The N-terminal DnaA domain-containing protein from an unclassified Bosea presents a mixed chemical problem: an exposed strand edge offering backbone hydrogen bonds lies beside a hydrophobic patch with a charged rim. The starting 79-residue minibinder meets the edge with its fourth strand and covers the patch with its second helix. All structures and binding changes described here are computed, and none has been checked by measurement.

Target sequence: MAVVPWYDEDDFADLLAIGGHDTDPRQSYQIWYRSAMQSVDDLLRAGNAVAFVTIKPQAYVTWLAGRENTPEMRRRYAEHLATEPREKADAAEANRLG

Starting binder: MSEEEKKKILVYTVKKGDKIVNVYEIITPRYTRFYLYYEDKEKGEKKLILLEQLRGEGTEAYEAVLEFLKKMVKELLEE

Each variant is made from the template, the best design so far, and compared with it. Substitutions are always in the binder and carry forward only where stated.

## Variant 1: F68L

Binder Phe68, on the second helix, lies against target Met37, Val40, Asp41, Leu44 and Phe52. Leucine is predicted to strengthen binding, and F68L enters the template. Leu68 keeps Met37, Val40 and Phe52, while binder Met72 picks up Leu44. The smaller hydrophobe may let the helix settle more comfortably.

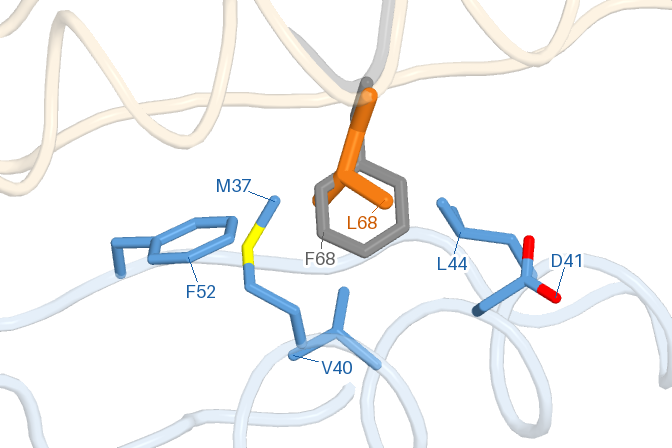
F68L beside target Met37, Val40, Asp41, Leu44 and Phe52, with the old side chain gray, the new one orange and target residues blue. Each close-up shows one of several predicted models, with close polar atoms joined by dashes; the text follows the consensus of the predictions, so the two can differ.

## Variant 2: E57Q and L68F

Binder loop residue Glu57 forms a salt bridge with target Lys56, and Leu68 sits on the hydrophobic patch. Computed binding goes down sharply. Gln57 only grazes target Asp8, Phe68 misses target Phe52, and binder Met72 leaves target Leu44. Undoing F68L probably contributes, as may the lost salt bridge.

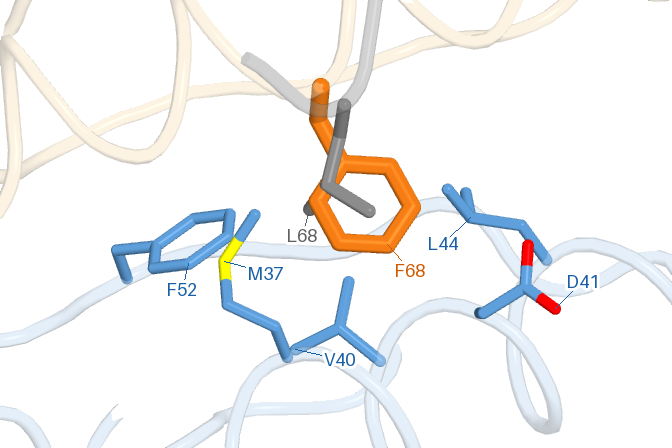
L68F among target Met37, Val40, Asp41, Leu44 and Phe52.

## Variant 3: L50V and L51M

On the fourth strand, binder Leu50 touches target Met1 and Ala49, and Leu51 touches target Leu44 and Val50. The pair outperforms the template in silico, and both substitutions carry forward. Binder Val50 retains Ala49 and the backbone hydrogen bond to target Val50, while Met51 retains Leu44. These contacts do not explain the gain.

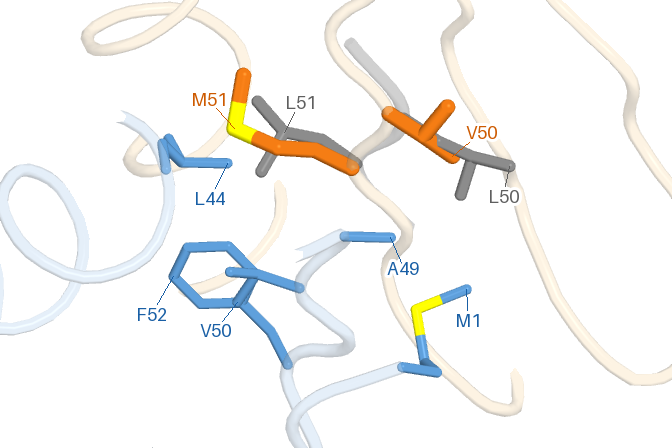
L50V and L51M with target Met1, Leu44, Ala49, Val50 and Phe52.

## Variant 4: A64K and E75D

On the helix, binder Ala64 nestles against target Trp6, Tyr33 and Met37, and Glu75 pairs with target Arg45. Predicted binding is far weaker. The binder adopts a different pose, with Lys64 bridging to target Asp10 and Asp75 hydrogen-bonding to Tyr33. Lysine probably fits poorly in alanine's hydrophobic niche, although shortening the acid may also matter.

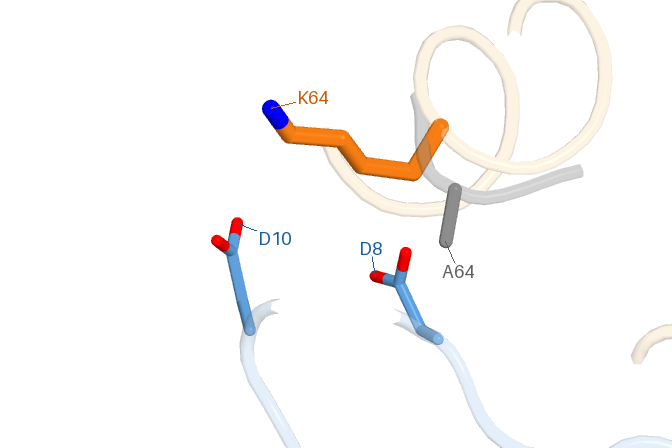
A64K with target Asp8 and Asp10, the old binder overlaid on the new pose.

## Variant 5: K71R and M72R

Binder Lys71 makes a salt bridge from the helix to target Asp41, and Met72 rests on target Leu44. The substitutions are predicted to be tolerated. Both contacts disappear: Arg71 just brushes target Met37, and Arg72 approaches the like charge of target Arg45. Neither original interaction appears essential.

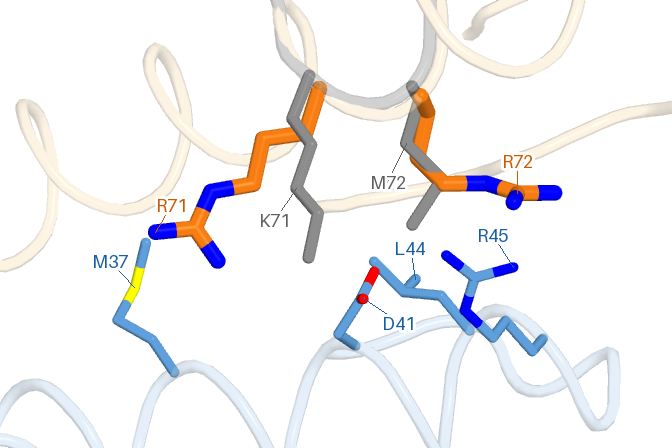
K71R and M72R with target Met37, Asp41, Leu44 and Arg45.

## Variant 6: N22F

Binder Asn22, on the second strand, has no lasting contact with the target. Computed binding is essentially unchanged. Phe22 also stays clear of the interface, which likely explains the result, although binder Met51 and Ala61 now reach target Phe52.

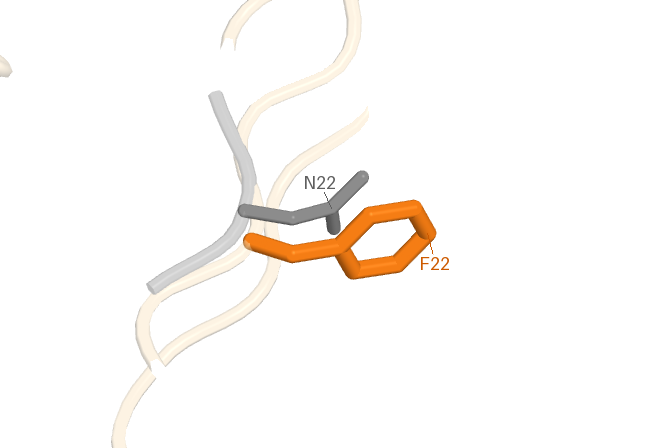
N22F, with no target residue near enough to draw.

## Variant 7: L68P

Binder Leu68 contacts target Met37 and Val40 in the current template. Proline is predicted to be severely damaging. The pose changes, leaving Pro68 against target Trp6. Proline lacks the backbone NH needed for helical hydrogen bonding, so it probably distorts the helix that covers the patch.

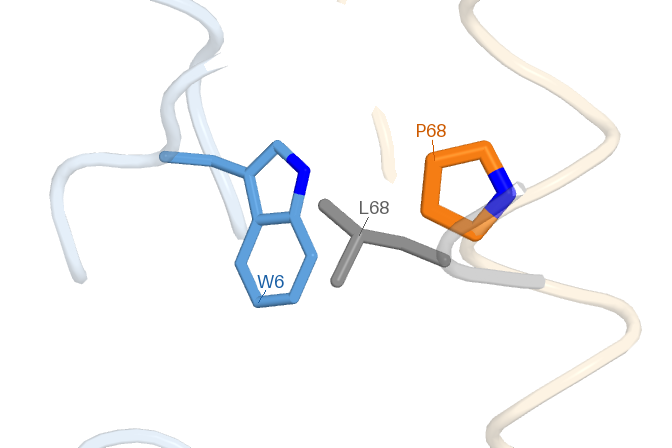
L68P with target Trp6, the old binder overlaid on the new pose.

## Variant 8: N22F and P29Y

Neither binder Asn22 nor loop residue Pro29 consistently touches the target. Predicted binding stays level. Despite small contact gains elsewhere, neither new ring engages the target steadily, suggesting that aromatic surface here has little to offer.

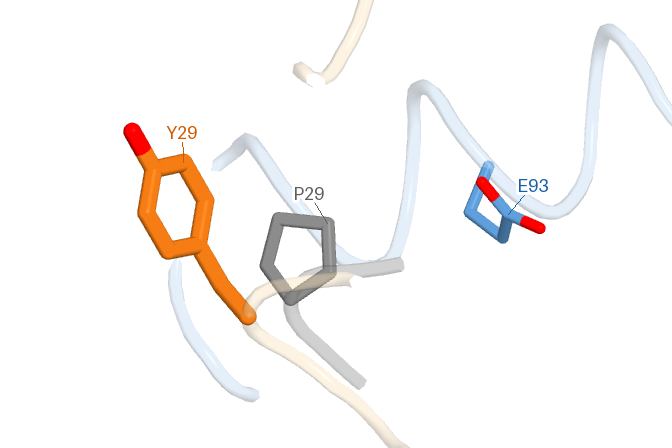
P29Y with target Glu93.

## Variant 9: V50S

Binder Val50 touches target Ala49 and pairs through its backbone with target Val50. Serine leaves computed binding about the same. The Ala49 contact goes but the hydrogen bond survives, so the backbone seems to matter more here than the side chain.

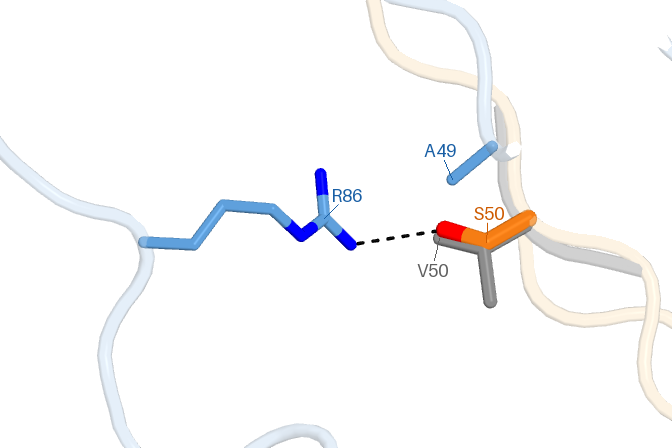
V50S with target Ala49 and Arg86, the old binder overlaid on the new pose.

## Variant 10: M51I and E67K

Binder Met51 contacts target Leu44, while helix residue Glu67 hydrogen-bonds to target Tyr33 and leans on Met37. This variant roughly matches the template in silico. Ile51 keeps Leu44 and adds target Phe52, whereas Lys67 scarcely reaches either former partner. The Glu67 contacts may be dispensable, or added hydrophobic contact may offset their loss.

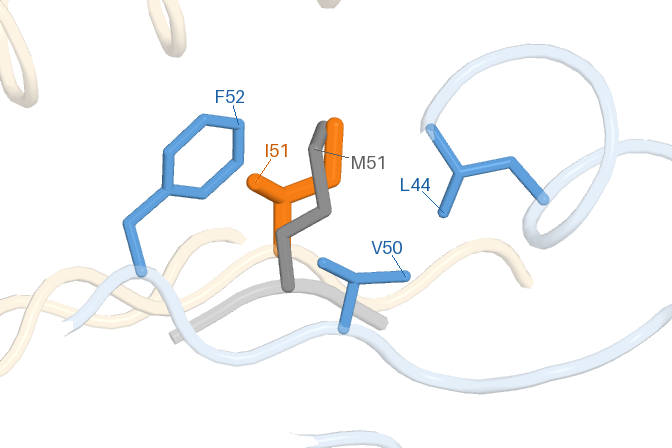
M51I with target Leu44, Val50 and Phe52.

## Variant 11: E57L

In this template, binder Glu57 makes a backbone hydrogen bond to target Thr54. Leucine is predicted to be tolerated. It lies against Thr54, and its backbone bonds to target Lys56 instead. The loop apparently can trade contacts and does not require an acid.

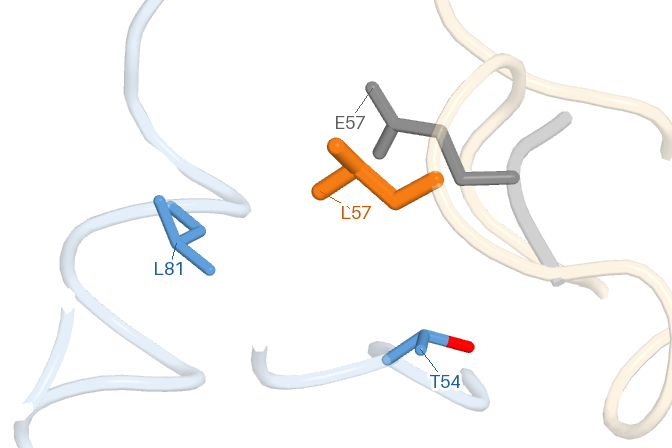
E57L with target Thr54 and Leu81.

## Variant 12: E63T

Binder helix residue Glu63 only skims target Tyr33. Computed binding holds steady with threonine. Thr63 is equally peripheral, the likely reason, and binder Glu67 loses contact with target Met37 at no evident cost.

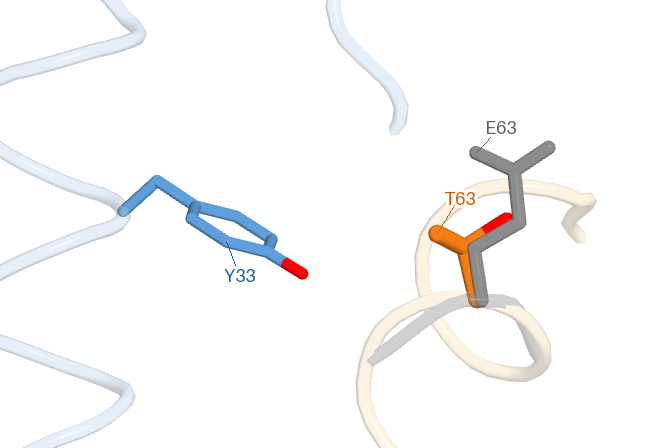
E63T with target Tyr33.

## Variant 13: E52Y

Binder Glu52, central to the strand pairing, makes backbone hydrogen bonds with target Val50 and Phe52 and touches target Met1 and Ala51. Tyrosine is predicted to weaken binding greatly. Tyr52 contacts target Leu44, Val50 and Phe52 but loses the backbone bonds, and binder Met51 and Gln53 now pair with target Val50. The ring seems to seek the hydrophobic patch and pull the strand out of register.

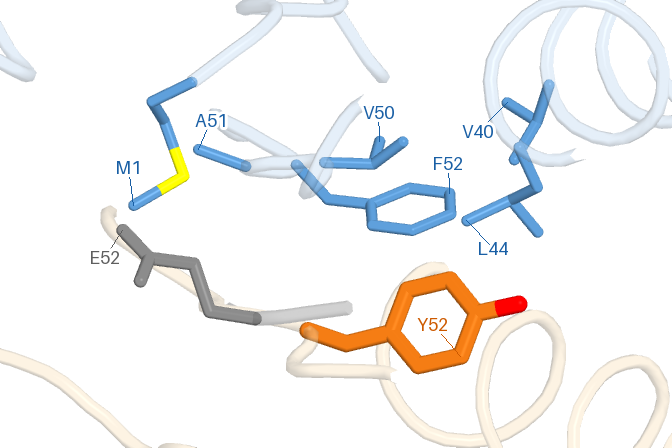
E52Y with target Met1, Val40, Leu44, Val50, Ala51 and Phe52.

## Variant 14: A64I and E67R

Binder Ala64 faces target Trp6, Tyr33 and Met37, and Glu67 shares the latter two. The variant badly underperforms in silico. Ile64 adds target Phe52 and Arg67 keeps the Tyr33 hydrogen bond, but binder Ala61 leaves Trp6 and binder Glu60 leaves target Tyr29. Since variant 10 tolerates a positive charge at 67, crowding by isoleucine is the likelier cause, though it is not isolated.

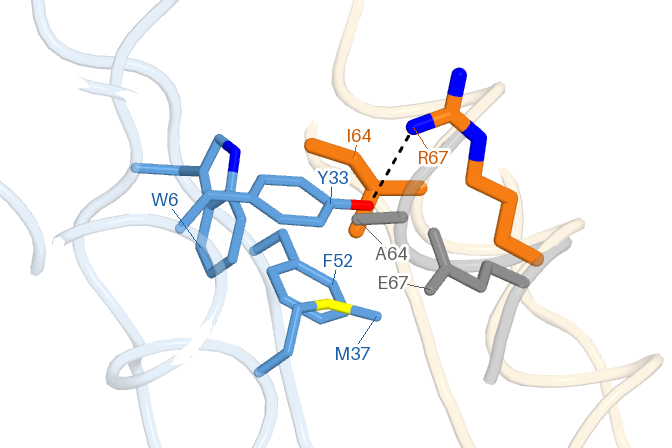
A64I and E67R with target Trp6, Tyr33, Met37 and Phe52.

## Variant 15: R55E

Binder loop residue Arg55 forms a salt bridge with target Glu84. Reversing the charge has little effect on predicted binding. Glu55 finds no stable partner, so the original bridge probably contributes little, as is common for ion pairs exposed to water.

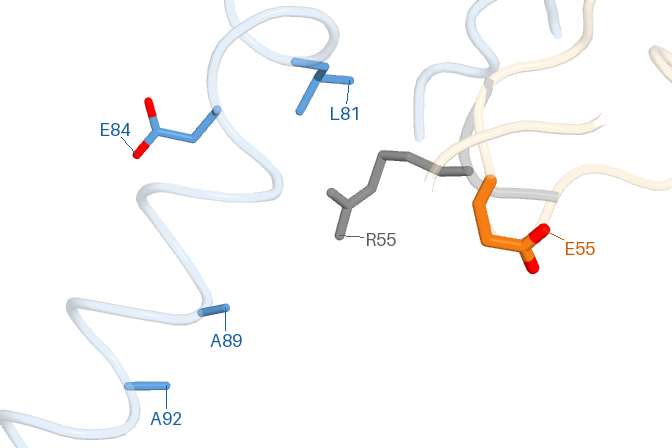
R55E with target Leu81, Glu84, Ala89 and Ala92.

## Variant 16: V50L and A61M

Binder Val50 touches target Ala49, and Ala61, early in the helix, sits against target Trp6. Computed binding goes down steeply. Leu50 regains target Met1, while Met61 extends beyond Trp6 to target Phe52, Val53 and Thr54, and binder Glu60 approaches the like charge of target Asp8. Methionine may overfill the space, but reverting position 50 could contribute too.

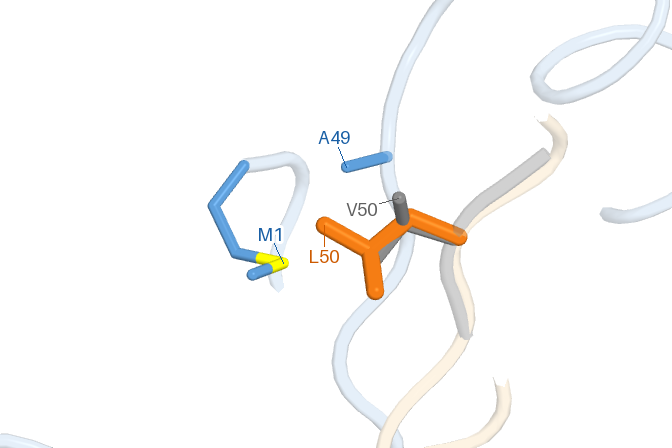
V50L with target Met1 and Ala49.

## Variant 17: I49E and L54N

On the fourth strand, binder Ile49 grazes target Leu44, while Leu54 contacts target Val53 and Ala82 and pairs with the target Phe52 backbone. Predicted binding is weaker. Glu49 remains marginal, and Asn54 keeps Val53 and the pairing but loses Ala82. A polar amide may suit this nonpolar spot poorly, although the new charge at 49 cannot be ruled out.

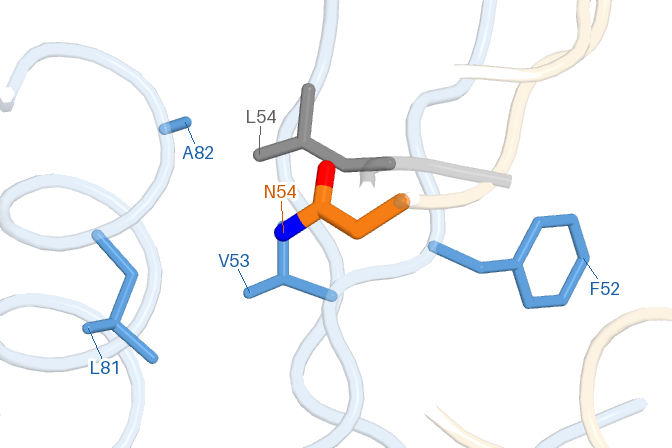
L54N with target Phe52, Val53, Leu81 and Ala82.

## Variant 18: L54M and E63Y

Binder Leu54 touches target Val53 and Ala82, and Glu63 lies at the fringe of target Tyr33. The pair is predicted to be neutral. Met54 gives up Val53 but holds Ala82 and the backbone pairing, while Tyr63 stays peripheral. Together with variant 17, this suggests that hydrophobicity matters more than exact shape at 54.

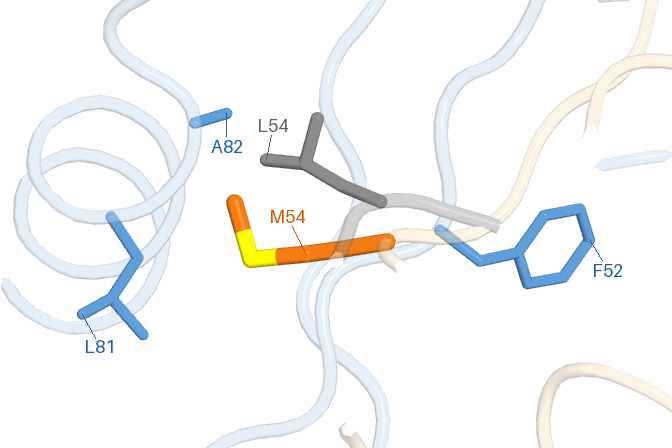
L54M with target Phe52, Leu81 and Ala82, the old binder overlaid on the new pose.

## Variant 19: E75Y

Binder Glu75, late in the helix, bridges to target Arg45 while lying near target Asp41. Tyrosine is predicted to weaken binding. In an altered pose, Tyr75 contacts target Met37, Asp41 and Leu44 and hydrogen-bonds to Asp41. Losing the ion pair and adding a ring drawn to the patch may displace the helix.

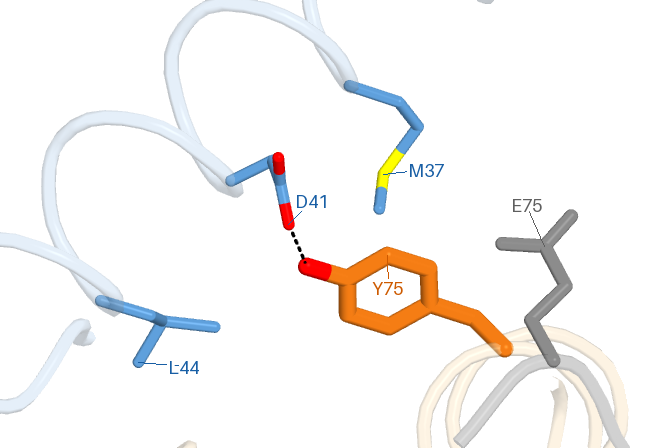
E75Y with target Met37, Asp41 and Leu44, the old binder overlaid on the new pose.

## What the target wants

The best design overall is variant 3, which combines F68L, L50V and L51M and has stronger predicted binding than the starting binder.

Final binder: MSEEEKKKILVYTVKKGDKIVNVYEIITPRYTRFYLYYEDKEKGEKKLIVMEQLRGEGTEAYEAVLELLKKMVKELLEE

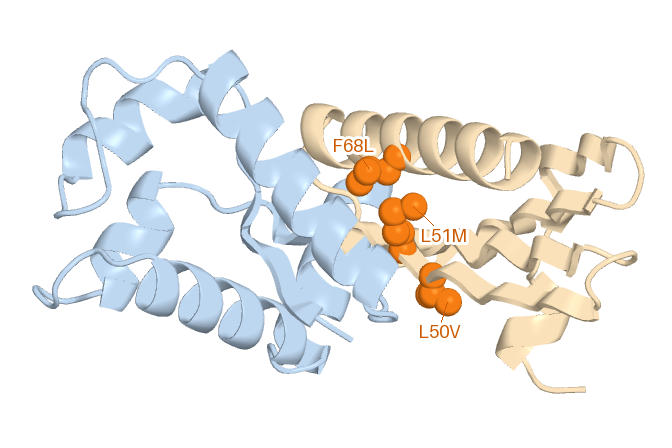
The final complex, with the target pale blue, the binder pale orange and side chains that differ from the start as orange spheres.

The predictions favor a binder strand held in register, with positions 50, 52 and 54 hydrogen-bonded to the backbone of target Val50 and Phe52. Binder position 50 accepts valine or serine, and 52 does much better with glutamate than tyrosine. Hydrophobic side chains suit 51, where methionine or isoleucine meets target Leu44, and 54, where leucine or methionine meets target Ala82.

On the helix, they favor modest size: alanines at 61 and 64 against target Trp6, and leucine over phenylalanine at 68 against target Met37 and Val40. The case for the alanines rests on paired substitutions. Glutamate at 75, opposite target Arg45, is worth keeping, whereas binder positions 22, 29, 55, 57, 63, 67, 71 and 72 each accept at least one replacement without a predicted gain.

The predictions argue against proline within the helix, bulk or charge where it approaches the target closely, and aromatic rings at 52 or 75, whose new contacts come with a shifted strand register or pose.